Engineer: Which surface of the target does the binder cover?

Analyst: A patch of loops on a cyanobacterial metallopeptidase domain-containing protein, mixing hydrophobic side chains with aspartates. All structures and binding outcomes here are computed, not measured.

Engineer: The target sequence is: MADDGAAGPVGIAIEGIVDRRWARALDRFSGGDGVVHYWINRRGSGGAVPISRVEARFIRRVFSRVDQVTGLRLVEKRSRRASDIDVSNVVDLGGSTIGLARMRRGWFELFWEDRIGSGLSRGERRTITHEIGHAFGLDHPFGSGFNPLYDTSDTIMSYNTTRNSTFTASDVRALQFLWGA

The starting minibinder, 68 residues long, is: MRTPEEAFKLLYRYIKKLPEPRKERLRRSEDPDEFIEILREFYKEQGEELPEEVEEAVRRVYPQIVPR

Modelled complex:
């Protein structure tokens, strides 16, 4: 009985933050062999903001964490060709949107809104981790990022922010549920 | 009258102050009356009365925040 008992004393029950549709899409896009390719838009092609060495290092660390805790192997590509997940920094996403995960016909596009140039604020780190979470099949707590019973200390997928900017224990358990340990 | 989003934000301000065991009781509550009583218990221990608007917010959005 894993699904009901997974709530534990801290965090969120994994069924509250899992989106199997997105996970199946990534599995299909990547060819179903447990190898997922990602691309970091370092030069800022397509009108994006160039991604600095500091920013790229953080992005790589997030993908490396997924590799470390799941059965997936994450491989960085030099170009967007054959990439399953593209990561770009942009000037403006419109309105109050500060991050975006978009499903395309054969890959995911992840964006975060630039706040402090080449450095990374805590908020930017949180946003980047959150959008990467979406690509691997995490979703907002029980259908709403604003669910008041949760914040980012429970799951990076909440919009109720704390100082945490990384995957929580519950996020890791959800990723393992989707992809194996 | 608050929107659901405004109710969520109001509730988060009050809920975030609870220690984890009490938050877990909220998550496992069976109805809005139980949820409200857990909040009242905590705030009474702090010497505070839970505002009526918080109770109204709970009643309005309970099904959306405590699934199953």
């Amino acid at each position: 009985m894993a699904d009901d008992g997974a709530a534990g004393p801290v965090g969120i029950a994994i069924e509250g933050i899992v989106d199997r549709r997105w996970a199946r899409a990534l599995d299909r896009f990547s060819g179903g062999d447990g190898v997922v390719h990602y691309w970091i838009n370092r030069r800022g092609s397509g009108g994006a903001v160039p991604i600095s060495r500091v920013e790229a290092r953080f992005i790589r660390r997030v993908f490396s964490r997924v590799d470390q805790v799941t059965g997936l192997r994450l491989v960085e590509k030099r170009s967007r060709r054959a990439s399953d997940i593209d990561v770009s920094n942009v000037v403006d996403l419109g309105g109050s949107t500060i991050g975006l995960a978009r499903m395309r016909r054969g890959w995911f596009e992840l964006f975060w809104e630039d706040r402090i140039g080449s450095g990374l604020s805590r908020g930017e780190r949180r946003t980047i981790t959150h959008e990467i979470g979406h690509a691997f099949g995490l979703d907002h707590p029980f259908g709403s990022g604003f669910n008041p019973l949760y914040d980012t200390s429970d799951t990076i997928m909440s919009y109720n922010t704390t100082r945490n900017s990384t995957f929580t224990a519950s996020d890791v358990r959800a990723l393992q549920f989707l992809w194996g340990a | 009258m608050r929107t659901p989003e405004e109710a969520f934000k109001l509730l988060y301000r009050y809920i975030k102050k609870l220690p984890e065991p009490r938050k877990e009781r909220l998550r496992r509550s069976e109805d809005p009356d139980e949820f409200i009583e857990i909040l009242r218990e905590f705030y009474k221990e702090q010497g505070e009365e839970l505002p009526e608007e918080v109770e109204e917010a709970v009643r309005r959005v309970y099904p959306q925040i405590v699934p199953r």

Each variant changes the best binder so far, the parent. Is F8→K + I15→P + V66→I + P67→E favourable for binding?

Analyst: No, it is predicted to be strongly unfavourable. In the parent, F8 and I15 cover the target's F146, P148 and L149, P67 meets target F142, and V66 grazes L149. The variant has no reliable pose, but charges at hydrophobic contacts and a proline in helix 1 are plausible liabilities.

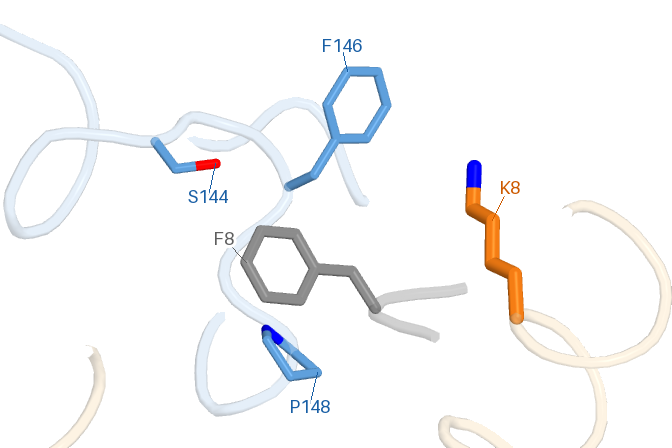
F8→K overlaid on the parent's pose, with the old side chain gray, the new one orange, and target S144, F146 and P148 blue. Dashes in these pictures mark polar contacts in a single prediction; the description keeps to bonds found in a majority of the models.

Engineer: Could I65→M give a tighter hold?

Analyst: Yes, the predicted hold is tighter, and this becomes the parent. In helix 4, methionine keeps the backbone hydrogen bond to target N147 and the contact with P148. Packing against N147 passes to binder F8, while binder Y12 loses its hydrogen bond to target D151. The flexible side chain may help the helices settle, though the contacts give no clear reason.

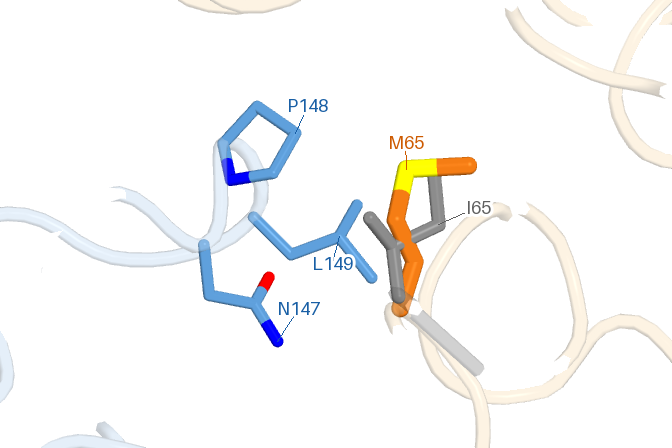
I65→M beside target N147, P148 and L149.

Engineer: Does R27→L + P67→R improve complementarity?

Analyst: No, predicted binding worsens. In helix 2, R27 lies against target L149 and Y150, hydrogen-bonds to the L149 backbone and forms a salt bridge with D154. Leucine keeps only the packing. R67 adds a hydrogen bond to the target's F142 backbone, apparently too little compensation.

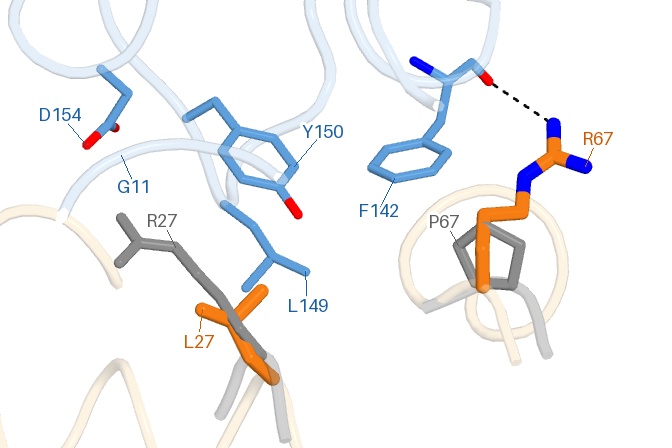
R27→L + P67→R with target F142, L149, Y150 and D154.

Engineer: Is binding worse or better with F8→M + E30→K?

Analyst: Better, in the prediction, and both changes carry forward. M8 still rests against target S144, F146 and P148, but leaves N147. Loop position 30 has no steady contact either way. Methionine may fit more easily, or lysine may suit the acidic target; their effects are not separated.

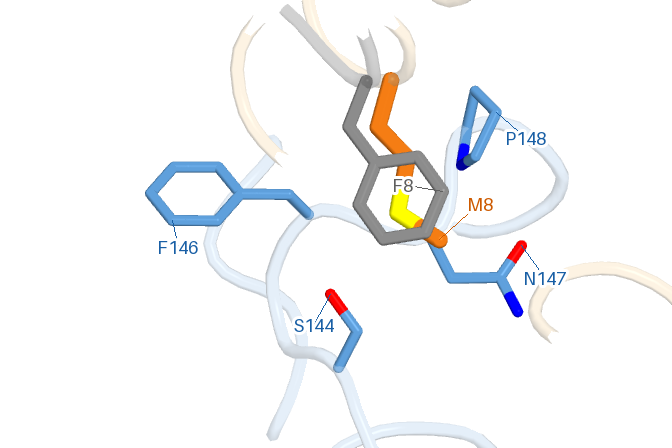
F8→M against target S144, F146, N147 and P148.

Engineer: Is Y12→H + E20→Q + L26→R + F35→W favourable?

Analyst: No, it is predicted to be far worse, with no dependable pose. The parent's Y12 spans target P148, D151 and N160, while L26 and F35 flank target L149. A shorter ring at 12, plus charge and bulk around L149, could outweigh any benefit of neutralising E20 near target D154.

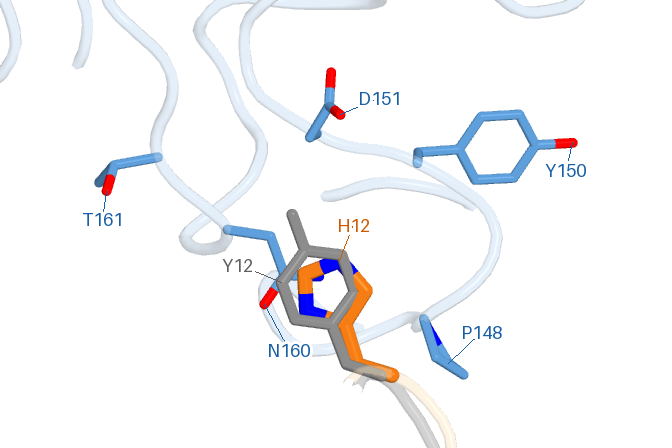
Y12→H overlaid on the parent's pose, near target P148, D151 and N160.

Engineer: Could R27→M + M65→T tighten the hold?

Analyst: No, a much looser hold is expected, and the placement is uncertain. Methionine cannot reproduce R27's salt bridge to target D154, and the short, branched threonine may cover target P148 less well than M65.

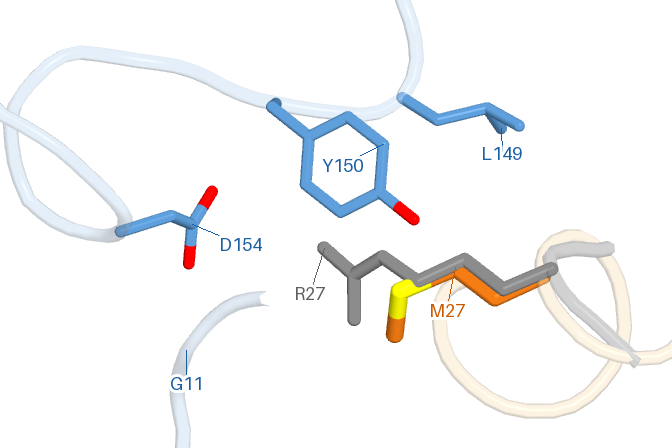
R27→M overlaid on the parent's pose, near target L149, Y150 and D154.

Engineer: Does K17→R improve the fit?

Analyst: No, predicted binding is about the same, so the parent stays. This helix 1 position keeps its positive charge, and neither side chain steadily touches the target.

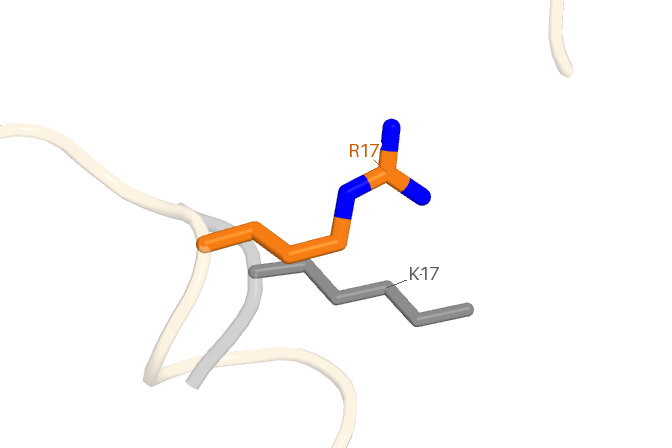
K17→R, with no target residue close enough to draw.

Engineer: Is binding worse or better with E5→P + R27→S + F35→L + Q64→L?

Analyst: Far worse, by prediction, and no trustworthy pose emerges. The parent's E5 leans on target F146, F35 meets L149, and Q64 brushes F142 and N147. Serine lacks R27's reach and charge, and proline may disturb helix 1.

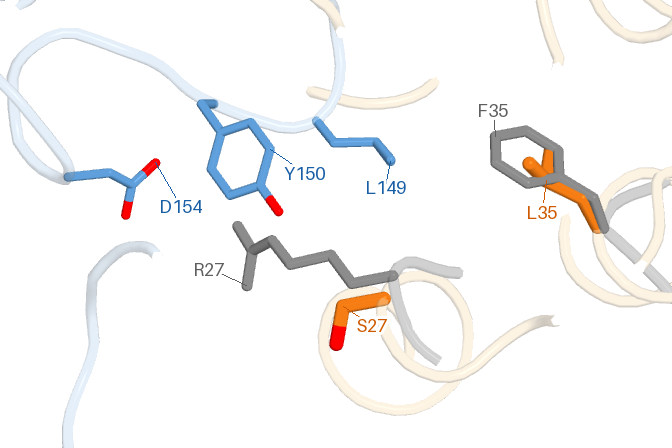
R27→S + F35→L overlaid on the parent's pose, near target L149, Y150 and D154.

Engineer: Would M8→Y + L11→F + E20→R + R27→Y favour binding?

Analyst: No, the prediction is strongly unfavourable, with the pose unresolved. Binder M8 and L11 both sit against target P148, where two aromatic rings might crowd. Tyrosine also gives up R27's salt bridge, and any attraction between R20 and target D154 seems insufficient.

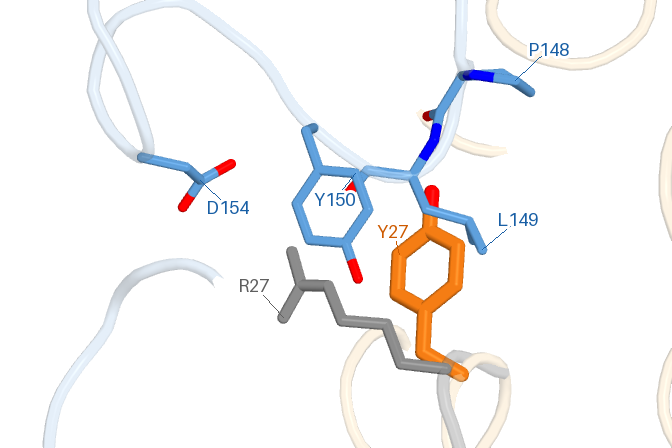
R27→Y overlaid on the parent's pose, near target L149, Y150 and D154.

Engineer: Could E5→R + Y12→I + P21→G + V66→L strengthen the hold?

Analyst: No, the modelled hold is much weaker, without a credible pose. Isoleucine lacks the ring that Y12 lays across target P148, D151 and N160, a likely cost. The change at E5 also alters a contact with target F146, whereas P21 and V66 have little or no contact.

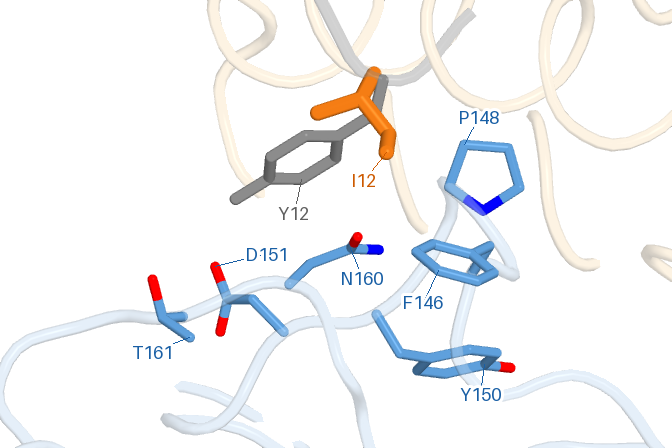
Y12→I near target P148, D151 and N160.

Engineer: Does K17→R + P21→E + E24→N + E49→K improve complementarity?

Analyst: Yes, predicted binding improves, and all four enter the parent. N24 in helix 2 now skims target P9; the others make no steady contact. Binder Y12 regains its hydrogen bond to target D151. The benefit may be indirect, through helix positioning or reduced negative charge, and no single change can take the credit.

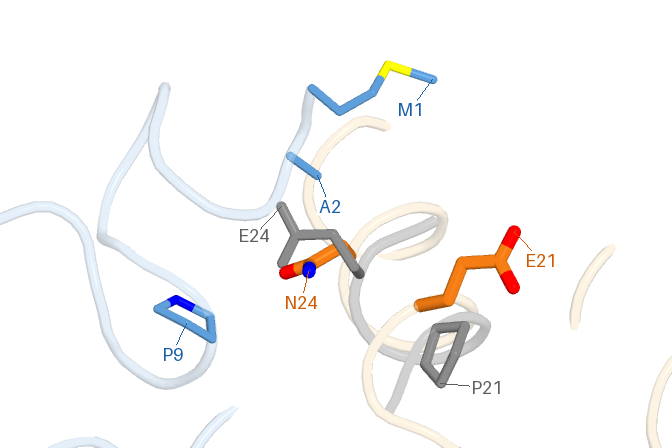
E24→N + P21→E near target M1, A2 and P9.

Engineer: Is binding worse or better with M8→F + E20→P + E41→R + M65→L?

Analyst: Much worse, as modelled. F8 and L65 keep their predecessors' contacts, and position 41 stays off the target. P20 loses contact with target V10, yet binder N24 picks it up and K23 gains salt bridges to target D151 and D154. The contacts do not explain the drop; proline might distort helix 2.

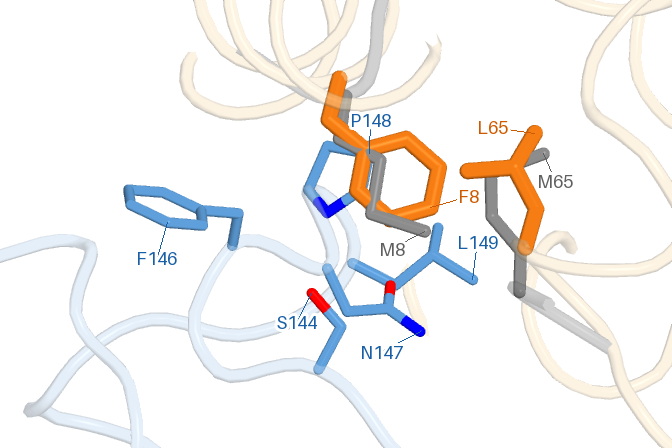
M8→F + M65→L with target F146, N147 and P148.

Engineer: Is E5→R + L26→G favourable?

Analyst: No, it is predicted to be very unfavourable. R5 still rests on target F146, but glycine abandons L26's contact with target L149. Although binder M65 now reaches L149, the gap and a more flexible helix 2 probably cost more.

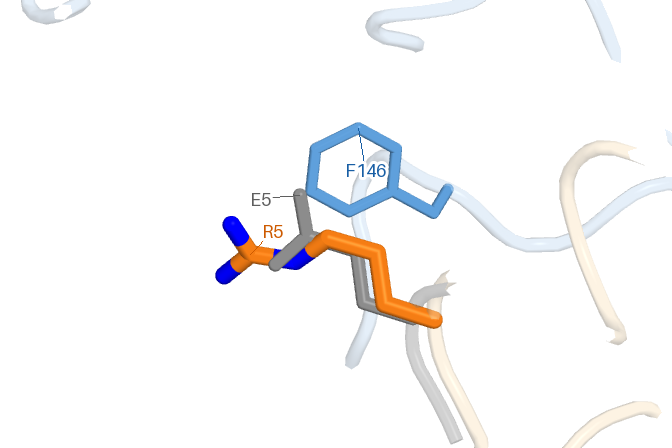
E5→R beside target F146.

Engineer: Could Y12→R + R27→E give a firmer hold?

Analyst: No, the computed hold is far looser. R12 forms a salt bridge with target D151 and a hydrogen bond to the P148 backbone. E27, however, retains only target Y150, losing L149 and D154. Reversing the charge near that aspartate plausibly outweighs the gains.

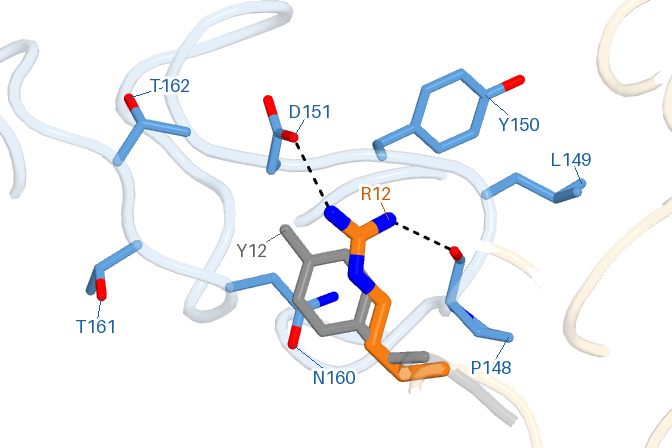
Y12→R with target P148, D151 and N160.

Engineer: Does M8→I + Y12→H + I15→F + N24→M improve the fit?

Analyst: No, predicted binding falls sharply, leaving no reliable pose. Three helix 1 residues around target P148 change shape together: branched at 8, shorter at 12, bulkier at 15. That may spoil the packing, while N24 has only a glancing contact to lose.

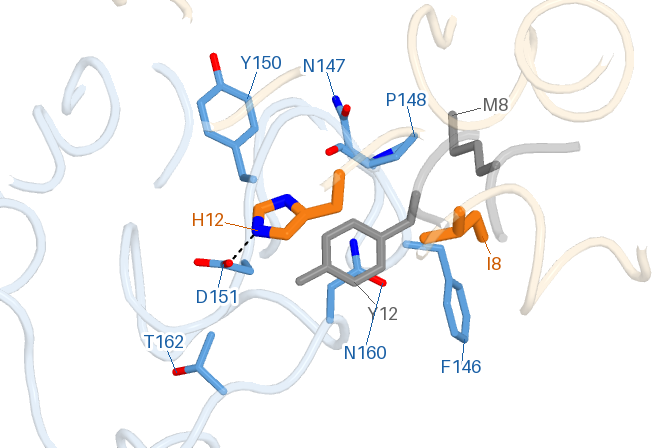
Y12→H + M8→I near target F146, P148, D151 and N160.

Engineer: Is binding worse or better with L26→Q?

Analyst: Worse, according to the prediction. Glutamine still touches target L149, but its polar amide is probably a poorer partner for that hydrophobic side chain. Keeping a contact does not mean keeping its chemistry.

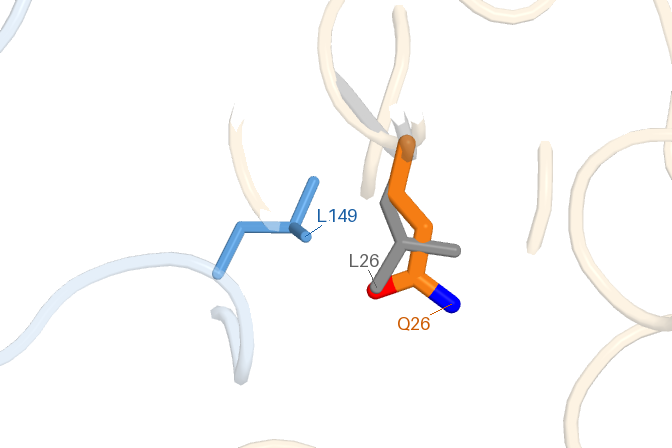
L26→Q beside target L149.

Engineer: Is K9→I + F35→L favourable?

Analyst: It is predicted to be neutral, so the parent stays. I9 lies on target F146 as lysine does. L35 in helix 3 loses target L149, as does binder I15, but M65 gains that contact and may compensate.

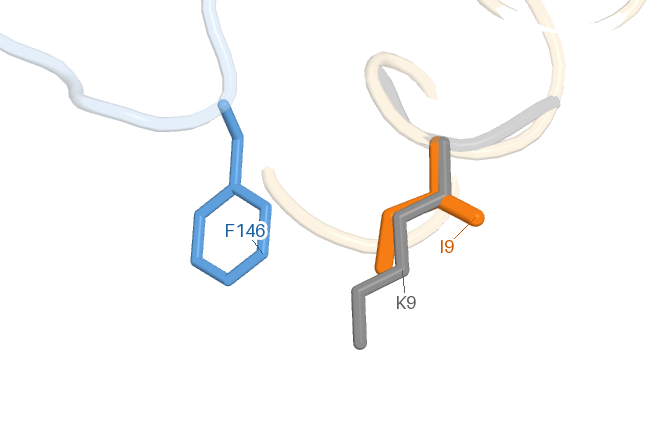
K9→I beside target F146.

Engineer: Which design is best overall?

Analyst: The one carrying F8→M + K17→R + P21→E + E24→N + E30→K + E49→K + I65→M. It is predicted to bind far better than the start, with a confidently modelled interface.

Its sequence is: MRTPEEAMKLLYRYIKRLPEERKNRLRRSKDPDEFIEILREFYKEQGEKLPEEVEEAVRRVYPQMVPR

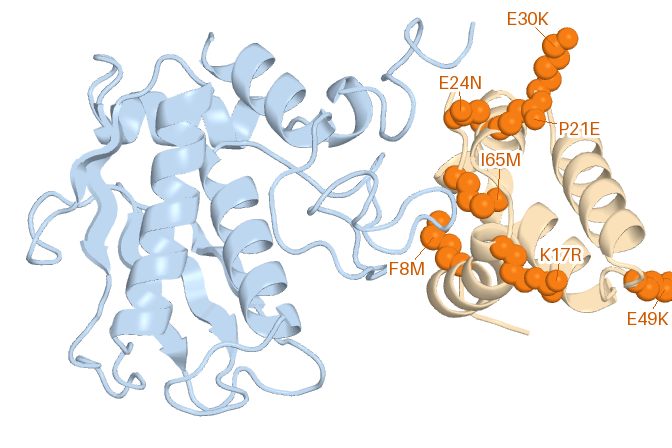
The final complex, with the target pale blue, the binder pale orange and side chains that differ from the start as orange spheres.

Engineer: What does this target want from a binder?

Analyst: The predictions favour a hydrophobic cradle around target F146, P148 and L149. Binder M8, L11, I15 and M65 surround P148, while E5, M8 and K9 cover F146, and I15, L26 and F35 meet L149. Single changes support methionine over isoleucine at 65 and leucine over glutamine at 26. They also favour retaining binder Y12 for packing and a hydrogen bond to target D151, and R27 for the target's L149 backbone and D154. Every variant replacing either fares worse, although always alongside other changes.

Positions 9, 17 and 35 tolerate the substitutions in the neutral variants. The predictions argue against polar or tiny side chains at 26 and, less certainly, against new helix prolines or extra aromatic bulk around target P148.